# Changing a nanobody against CyaY, mutant by mutant

The target was the iron-sulfur cluster assembly protein CyaY, from Pseudomonadota.

Target sequence: MMTESEFIRASEALFEHIEDQIDENGWDFDCRFAGNVLTIEAGDGAQIIVNRHTPNQELWIAAKSGGYHFAEQNGKWLATRDGRDFYDVLNEALSAASGEAVEIAEL

Starting nanobody, numbered sequentially along the chain: QVQLQESGGGVVGPGGSLRLACAFSGRTFRVLIAAWFRQTPGEERDFVAAIWWGDGATSYGDFVEGRFTITRDNAKNTVNLQMNFLKPEDTADYYCAAAILLDNDIVKYYWGQGTQVTVSS

Structure prediction before any mutation:
């Protein structure tokens, strides 16, 4: 279990990484961070929502396929319901929204 | 397309209770996740509670300490926050927020305009 400070640093690094990967690869998404919510918007207005819940040390994704929440285990973020990896869920959502293969590389 | 309307805020003494409600309205939509946040001037919004619409799983901020309960009403398209044993430090603007799947298969995140809760002796 991370300390609160460790979680804040890890989640901030993750959000910056996502933004950087989108910029570096030139994928057509606009990112905005406000209120602990990272909003990733595709060209047609579809959004993928990535949020952090600092007190519970969880991340969550809301996408067309549904809502997921993730807890940290041994350096990975895994969905609490079924164990899916955070990047797998995120990349699936981004690829579906853009209509092309999108792959945010794991940190 | 979708509007979030908070209600139930007000002034209450320490130890009192309030029930906040957030109504979702608009054309065809599905709520995926709903949450409550709170904010004092000059600070970022703090997470209060969330509920996953599909399975009803809930999550709470540590400061809640078992005093608040988030619930949903699928028939009325509302999310509620029952707040008990209120303290002066719970004074804030409370915001409803939600990730919503629209009828054109687009997910969007919406915020309400907030409702003020004031706890004073």
């Amino acid at each position: 279990m991370m300390t609160e400070s460790e979680f804040i640093r890890a989640s901030e690094a993750l959000f910056e990484h996502i933004e950087d990967q989108i910029d570096e690869n030139g994928w057509d998404f606009d990112c905005r961070f406000a209120g602990n919510v990272l909003t990733i918007e595709a060209g047609d207005g579809a959004q993928i929502i990535v949020n952090r819940h600092t007190p519970n040390q969880e991340l969550w994704i809301a996408a067309k396929s549904g809502g997921y929440h993730f807890a940290e285990q041994n350096g990975k973020w895994l969905a609490t319901r079924d164990g899916r990896d955070f990047y797998d869920v995120l990349n699936e959502a981004l690829s579906a929204a853009s209509g092309e293969a999108v792959e945010i590389a794991e940190l | 397309q979708v509007q979030l309307q908070e209600s139930g805020g007000g002034v209450v003494g320490p130890g009192g209770s309030l029930r906040l409600a957030c109504a979702f309205s608009g054309r065809t939509f599905r709520v995926l996740i709903a949450a409550w946040f709170r904010q004092t001037p000059g600070e970022e919004r703090d997470f209060v509670a969330a509920i996953w619409w599909g399975d009803g799983a809930t999550s709470y901020g540590d400061f809640v300490e078992g005093r608040f309960t988030i619930t949903r009403d699928n028939a009325k398209n509302t999310v509620n926050l029952q707040m008990n044993f209120l303290k002066p430090e719970d004074t804030a603007d409370y915001y409803c927020a939600a990730a919503i799947l629209l009828d054109n298969d687009i997910v969007k995140y919406y915020w309400g305009q907030g409702t003020q809760v004031t706890v004073s002796s």

Every structure and binding effect below came from a prediction model, so each is presumably a sensible guess, but none is a measurement.

## Asp55Glu + Ile106Pro + Lys108Arg

In the starting nanobody, Asp55 of CDR2 formed a salt bridge with the target's Arg81. In CDR3, Ile106 lay against the target's Gly45 and Ala46, and Lys108 against its Gln47.

Predicted binding was weaker with these changes, so the starting design stayed on as the current lead. The model could not place the mutant reliably. Proline restricts the backbone and might have disturbed the neighboring Val107, which made a backbone hydrogen bond with the target's Gln47, but no single change could be blamed.

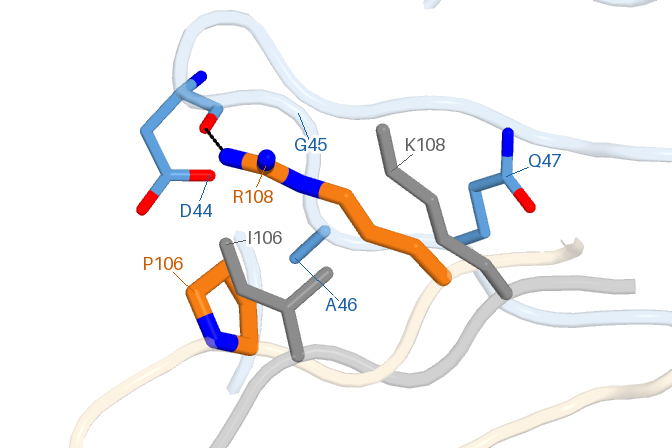
Ile106Pro and Lys108Arg near the target's Gly45, Ala46 and Gln47, with old side chains in gray, new ones in orange and target residues in blue. Dashes in these pictures mark polar contacts in a single prediction; a bond that most other predictions lack is treated as absent in the text.

## Leu32Ile

Leu32, in CDR1, only grazed the target's Ala63. Replacing it with its isomer left predicted binding about the same, and the change was not kept. Ile32 rested against the target's Gly66 instead, apparently trading one minor contact for another.

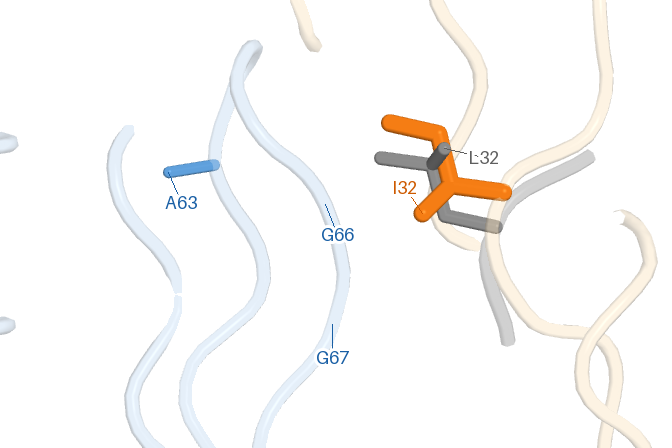
Leu32Ile beside the target's Ala63, Gly66 and Gly67.

## Ala50Thr

Ala50, in CDR2, was just within reach of the target's His53. By the model, the threonine mutant was about as likely to bind as the current lead, which stayed in place. Thr50 found no lasting partner, and the nanobody's Asp55 lost its close packing with the target's Arg81. Neither difference seemed to matter much.

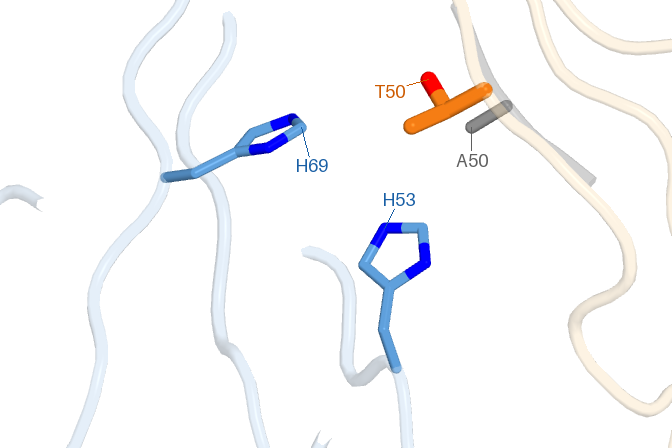
Ala50Thr with the target's His53 and His69.

## Leu101Lys

Leu101, in CDR3, leaned on the target's Lys64. With lysine in its place, the modelled interaction got weaker and the change was dropped. No dependable binding arrangement emerged. A lysine has a long hydrocarbon stem, and leucine may have suited that part of Lys64 better than a side chain carrying another positive charge.

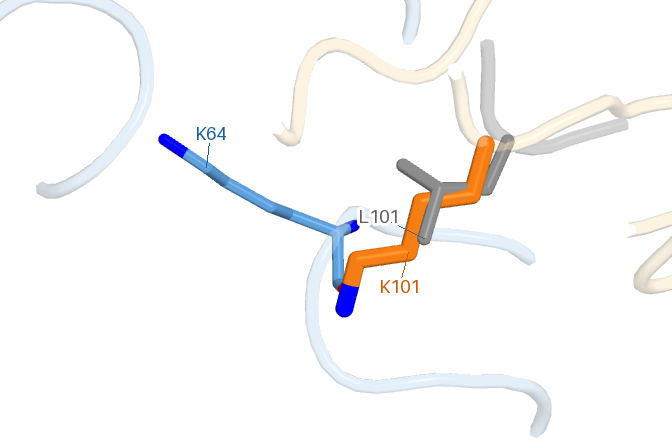
Leu101Lys next to the target's Lys64.

## Asp55Trp

This change put a large aromatic ring where the nanobody's Asp55 paired with the target's Arg81. The predicted effect was negative, and the current lead was retained. The model was unsure where the mutant would sit. Tryptophan can stack against arginine, but it cannot form a salt bridge, and losing that charge pairing was a plausible cause.

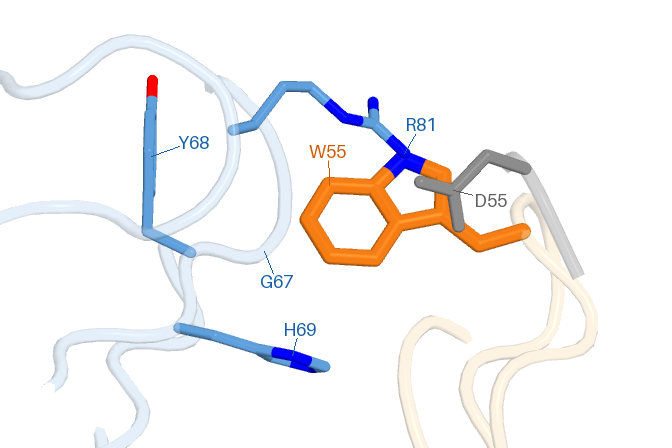
Asp55Trp among the target's Gly67, Tyr68, His69 and Arg81.

## Leu101Asp

Here the CDR3 leucine touching the target's Lys64 became a negatively charged aspartate. The mutant was less likely to bind, by the model, and was set aside without a trustworthy structure of the complex.

Opposite charges might have been expected to attract, yet both lysine and aspartate had now fared worse than leucine. That suggested the position relied on nonpolar contact, which neither charged side chain supplied as well.

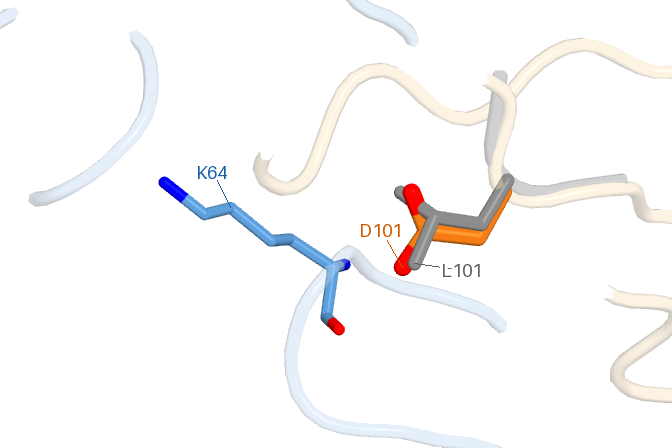
Leu101Asp, overlaid on the earlier design's pose, beside the target's Lys64.

## Val107Lys

Val107, in CDR3, made a backbone-to-backbone hydrogen bond with the target's Gln47, while also nestling against its Ala63 and Lys64. Lysine here made predicted binding weaker, and valine stayed.

The mutant's position on the target was uncertain. Valine is compact and favors an extended backbone, so it may have both filled this spot and supported the hydrogen bond. A long, charged side chain near the target's Lys64 was probably less suitable.

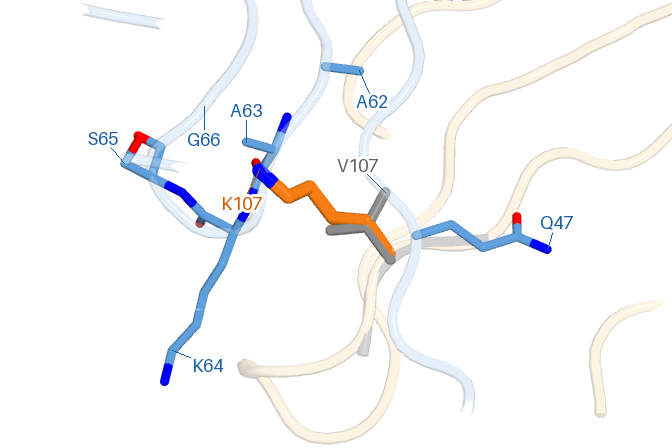
Val107Lys, superimposed on the earlier design's pose, with the target's Gln47, Ala63 and Lys64.

## Ile33Arg + Ala99Ile + Lys108Asn

Ile33, in CDR1, sat against the target's Trp60, Ala62 and Gly67. In CDR3, Ala99 brushed the target's Ala62 and Lys108 touched its Gln47.

Together the changes had a negative predicted effect and were discarded. The model settled on no convincing complex. Arginine would have brought a charge into a largely nonpolar patch, though added bulk at position 99 or the shorter side chain at 108 could also have contributed.

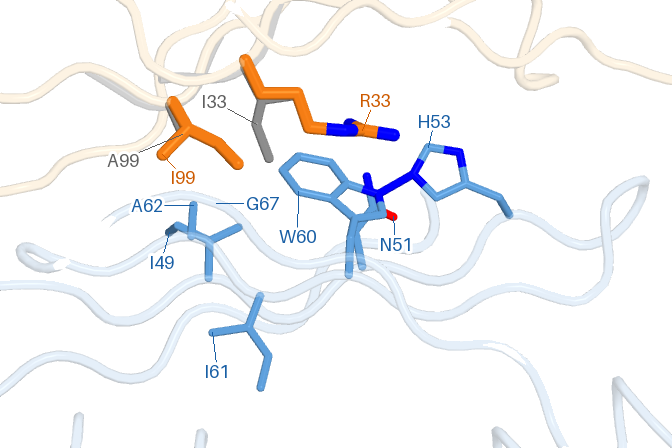
Ile33Arg and Ala99Ile, laid onto the earlier design's pose, near the target's Ile49, Trp60 and Ala62.

## Leu101Tyr + Asp105Glu + Tyr109Leu

All of these sat in CDR3. Leu101 touched the target's Lys64, and Asp105 formed a salt bridge with it. Tyr109 covered the target's Val37 and Ile49 and made a backbone hydrogen bond to its Gln47.

The modelled interaction got weaker, leaving the current lead in place. With no reliable structure, the cause stayed open. Leucine may have covered less of the hydrophobic strand surface than tyrosine, or the larger residues may have fitted poorly around the target's Lys64.

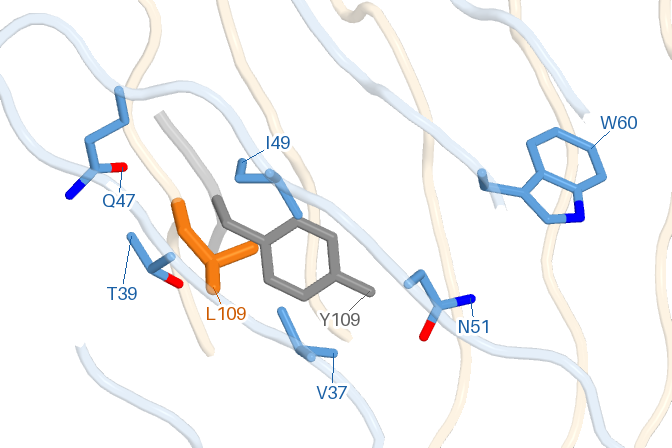
Tyr109Leu facing the target's Val37, Gln47 and Ile49.

## Ile33Thr + Leu101Asp + Val107Gln

The nanobody's Ile33 contacted the target's Trp60, Ala62 and Gly67, while Leu101 and Val107 flanked the target's Lys64. Each became a more polar residue.

Predicted binding came out weaker, and nothing was carried forward. The model could not dock this mutant with any certainty. A loss of hydrophobic contact was a reasonable explanation, but Leu101Asp had already been unfavorable alone, so little could be learned about the other changes.

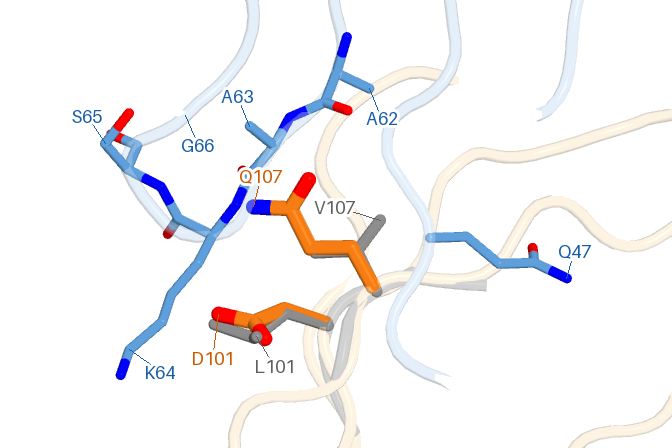
Val107Gln and Leu101Asp, placed on the earlier design's pose, around the target's Gln47, Ala63 and Lys64.

## Ser59Asn + Leu101Lys + Val107Ala

Ser59, in CDR2, hydrogen-bonded to the target's Asn56. In CDR3, Leu101 touched the target's Lys64, and Val107 its Gln47, Ala63 and Lys64.

By the model, this mutant was less likely to bind, so the starting design remained the current lead. Its placement was again doubtful. Leu101Lys could have been enough to explain the result, although trimming valine to alanine would also have removed nonpolar surface.

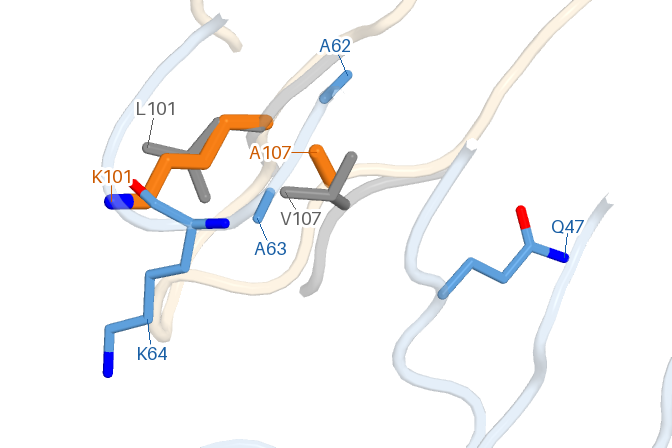
Val107Ala and Leu101Lys, overlaid on the earlier design's pose, with the target's Gln47, Ala63 and Lys64.

## Trp52Met

Trp52, in CDR2, pressed against the target's Trp60, Gly67 and His69. With methionine there, predicted binding was much stronger, and this mutant became the current lead.

Met52 kept those partners and also reached the target's Tyr68. Elsewhere, the nanobody's Asp55 gained a hydrogen bond to the target's His69, keeping its salt bridge to Arg81 despite looser packing. The nanobody's Leu32 met the target's Ala62, and framework residue Phe47 met its Asn36. The nanobody's Asp105, however, let go of the target's Lys64, salt bridge included.

A flexible methionine probably followed this surface better than a rigid indole ring, allowing nearby residues to settle as well. The larger side chain had not been the better fit.

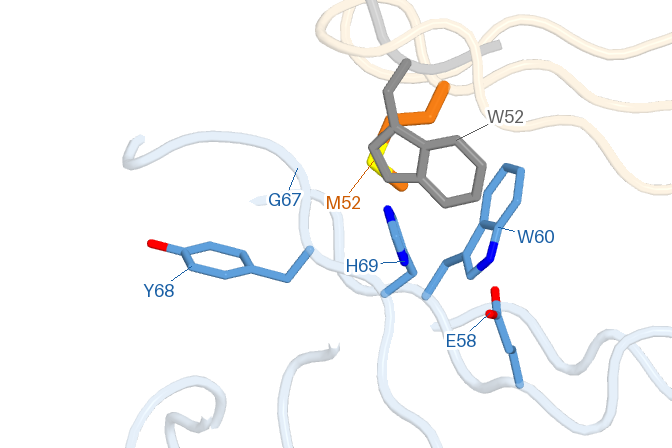
Trp52Met against the target's Trp60, Gly67, Tyr68 and His69.

## Arg30Tyr + Leu32Ile + Lys108Arg

In the current lead, CDR1's Arg30 skimmed the target's Gly66 and Leu32 touched its Ala62. CDR3's Lys108 had only faint contact with the target's Gly45 and Gln47.

The predicted effect was positive, and all three changes were carried forward in a new current lead. Arg108 formed a salt bridge with the target's Glu41, hydrogen-bonded to the backbone of its Gly45 and lay along its Gln47. Ile32 stayed on the target's Ala62, while Tyr30 had no consistent partner. In the framework, Phe37 picked up the target's Gly35 and Phe47 lost its Asn36.

Arginine's broad charged tip can engage several acceptors at once, making it the most plausible contributor. It was never tested alone, though, and had also appeared in the first mutant, whose predicted binding was weaker.

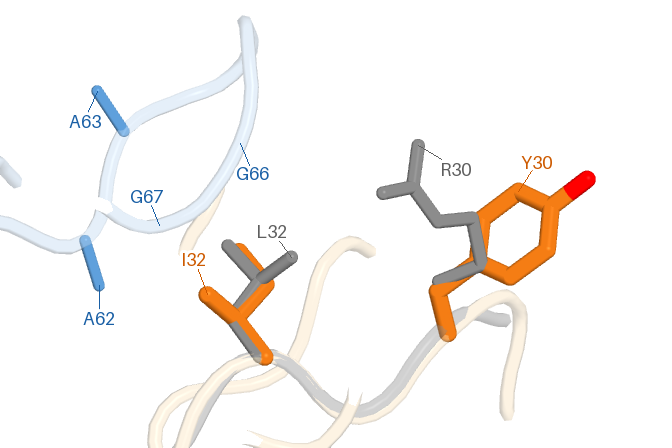
Leu32Ile and Arg30Tyr near the target's Ala62, Ala63, Gly66 and Gly67.

## Ser59Leu + Val107Met + Tyr109Gln

The nanobody's Ser59 now hydrogen-bonded to the target's His53 and touched its Trp60. Val107 still lay by the target's Ala63 and Lys64, Tyr109 covered its Val37 and Ile49, and both bonded through the backbone to its Gln47.

The modelled interaction got weaker, and the changes were rejected. Leu59 gave up the hydrogen bond, and Gln109 no longer reached the target's Val37. The nanobody's Phe37 lost the target's Gly35 and Val37, and Thr58 lost a backbone hydrogen bond to its Asn56. These losses apparently outweighed Met107's spread onto the target's Ile49 and Ala62 and the return of the salt bridge from the nanobody's Asp105.

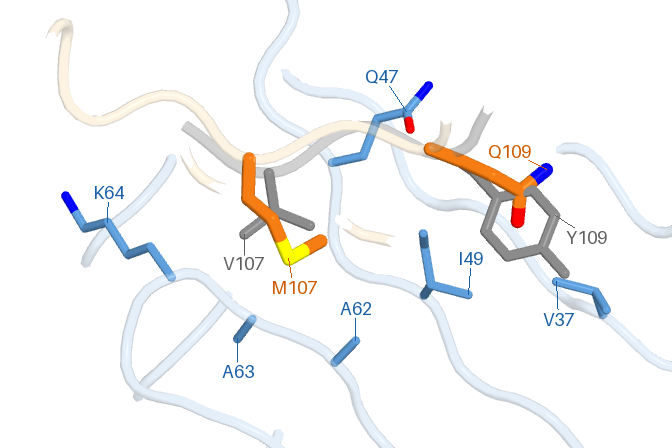
Val107Met and Tyr109Gln with the target's Val37, Gln47, Ile49 and Ala62.

## Ala99Arg

Ala99, in CDR3, now rested against the target's Ile49. Arginine made the nanobody far less likely to bind, by the model, and alanine was kept. No credible complex was found. A methyl group seemed to suit this hydrophobic spot, where arginine would probably have needed both more room and a partner for its charge.

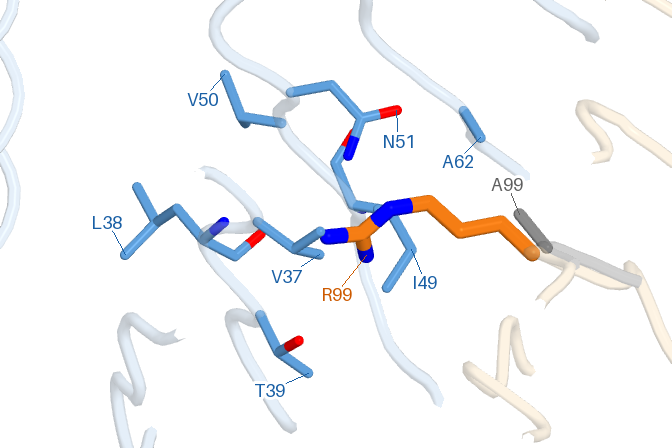
Ala99Arg, superimposed on the earlier design's pose, among the target's Val37, Ile49, Asn51 and Ala62.

## Ile32Tyr + Met52Leu + Ile106Asp

The nanobody's Ile32 touched the target's Ala62, and Ile106 its Ala46. Met52 spanned the target's Trp60, Gly67, Tyr68 and His69.

Predicted binding was much weaker, so the current lead stood. Tyr32 added the target's Gly66 and Asp106 stayed by its Ala46, but Leu52 fell short of its Gly67 and Tyr68. Despite some new packing in CDR3, the nanobody lost Arg108's salt bridge, Ser59's hydrogen bond and Leu101's contact with the target's Lys64. Branched leucine may have lacked methionine's reach, but the changes could not be separated.

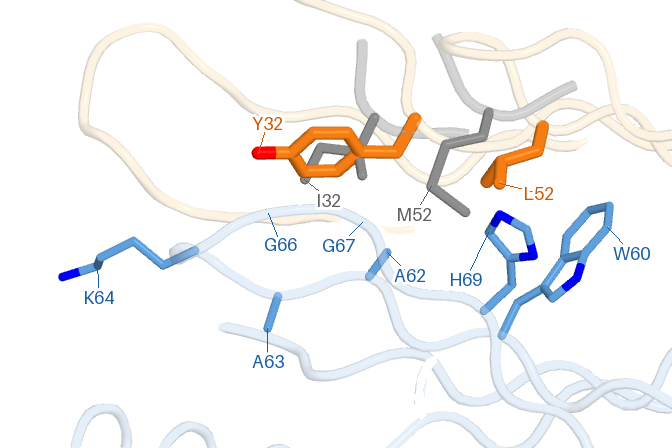
Ile32Tyr and Met52Leu beside the target's Trp60, Ala62, Gly66, Gly67 and His69.

## Asp55Ser

The nanobody's Asp55 hydrogen-bonded to the target's His69 and formed a salt bridge with its Arg81. Serine had a negative predicted effect and was not adopted. It preserved the hydrogen bond but lost the salt bridge. As with tryptophan earlier, the result pointed to a role for the negative charge itself.

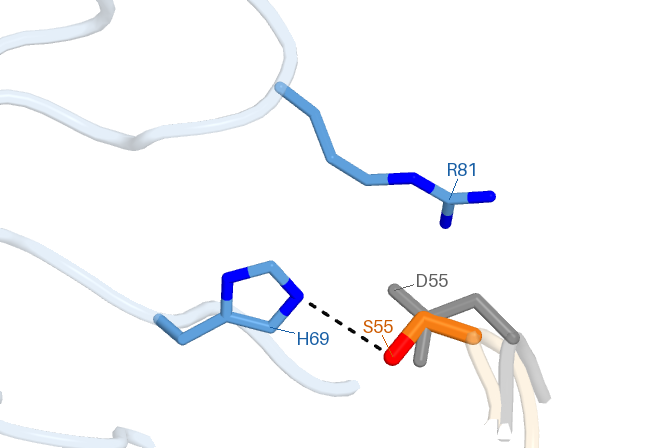
Asp55Ser with the target's His69 and Arg81.

## Ile32Leu + Ala50Pro + Asp55Ala

The nanobody's Ile32 sat by the target's Ala62 and Ala50 by its Trp60, while Asp55 engaged its His69 and Arg81. The modelled interaction got weaker with these changes, and the current lead was unchanged.

Leu32 added the target's Gly66 and Pro50 its His53, but Ala55 made neither of aspartate's polar bonds. The hydrogen bonds from the nanobody's Thr58 and Ser59 also disappeared. Removing the charge fitted the serine result, and proline may have distorted CDR2 as well.

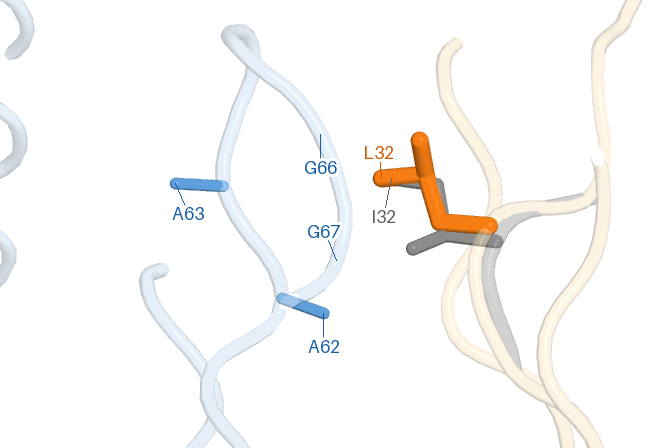
Ile32Leu near the target's Ala62, Ala63, Gly66 and Gly67.

## Ala57Met + Ser59Gly + Leu101Thr

In CDR2, Ala57 lightly brushed the target's Trp60 and His69, and Ser59 hydrogen-bonded to its His53. In CDR3, Leu101 leaned on the target's Lys64.

This mutant was less likely to bind, by the model, and was not kept. Met57 made fuller contact with the target's Trp60 and His69, but Gly59 lost the hydrogen bond and Thr101 had no stable partner. The nanobody's Ala99 also slipped off the target's Ile49. The added packing presumably could not make up for these losses.

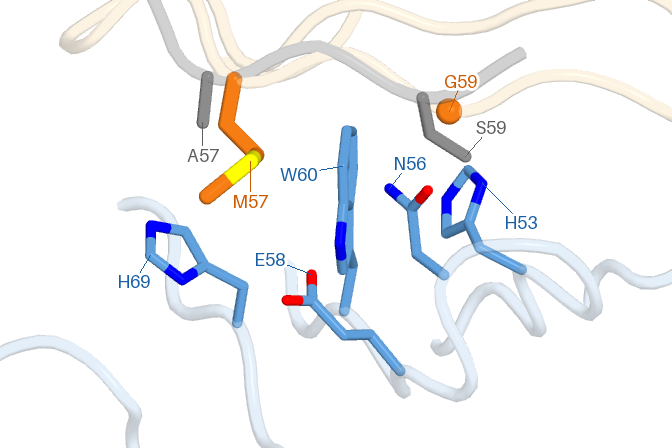
Ser59Gly and Ala57Met with the target's His53, Asn56, Trp60 and His69.

## The resulting design and what CyaY wants

The best design overall carried Arg30Tyr + Leu32Ile + Trp52Met + Lys108Arg. Its predicted binding was much stronger than that of the start, and the model was confident about its interface.

Final sequence: QVQLQESGGGVVGPGGSLRLACAFSGRTFYVIIAAWFRQTPGEERDFVAAIMWGDGATSYGDFVEGRFTITRDNAKNTVNLQMNFLKPEDTADYYCAAAILLDNDIVRYYWGQGTQVTVSS

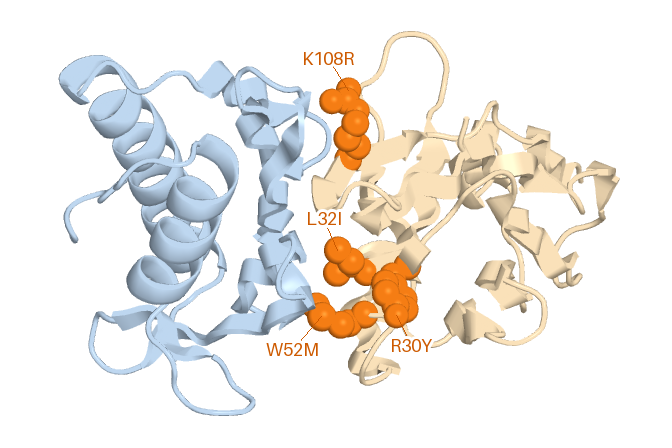
The whole final complex, with the target in pale blue, the nanobody in pale orange and side chains that differ from the start as orange spheres.

The predictions favored hydrophobic side chains of the right shape across the target's strands. The clearest case was a flexible methionine at nanobody position 52, over the target's Trp60 and Gly67 to His69. They also favored a small Ala99 against the target's Ile49, and nonpolar Leu101 and Val107 beside its Lys64. Ile33 on the target's Trp60 and Ala62, and Tyr109 on its Val37 and Ile49, appeared worth keeping, though they were only changed in combinations.

Among polar contacts, the best support was for aspartate at nanobody position 55, paired with the target's Arg81 and His69. The favored design also had Arg108 reaching the target's Glu41, Ser59 bonded to its His53, and backbone hydrogen bonds from Val107 and Tyr109 to its Gln47, all with less direct evidence.

The predictions argued against charged replacements at nanobody positions 99, 101 and 107, even an acid next to the target's Lys64, and against removing the charge at 55. Extra packing did not help modelled binding in mutants that also gave up existing hydrogen bonds or salt bridges to make it, with Trp52Met the exception: it shed Asp105's salt bridge and still came out far ahead.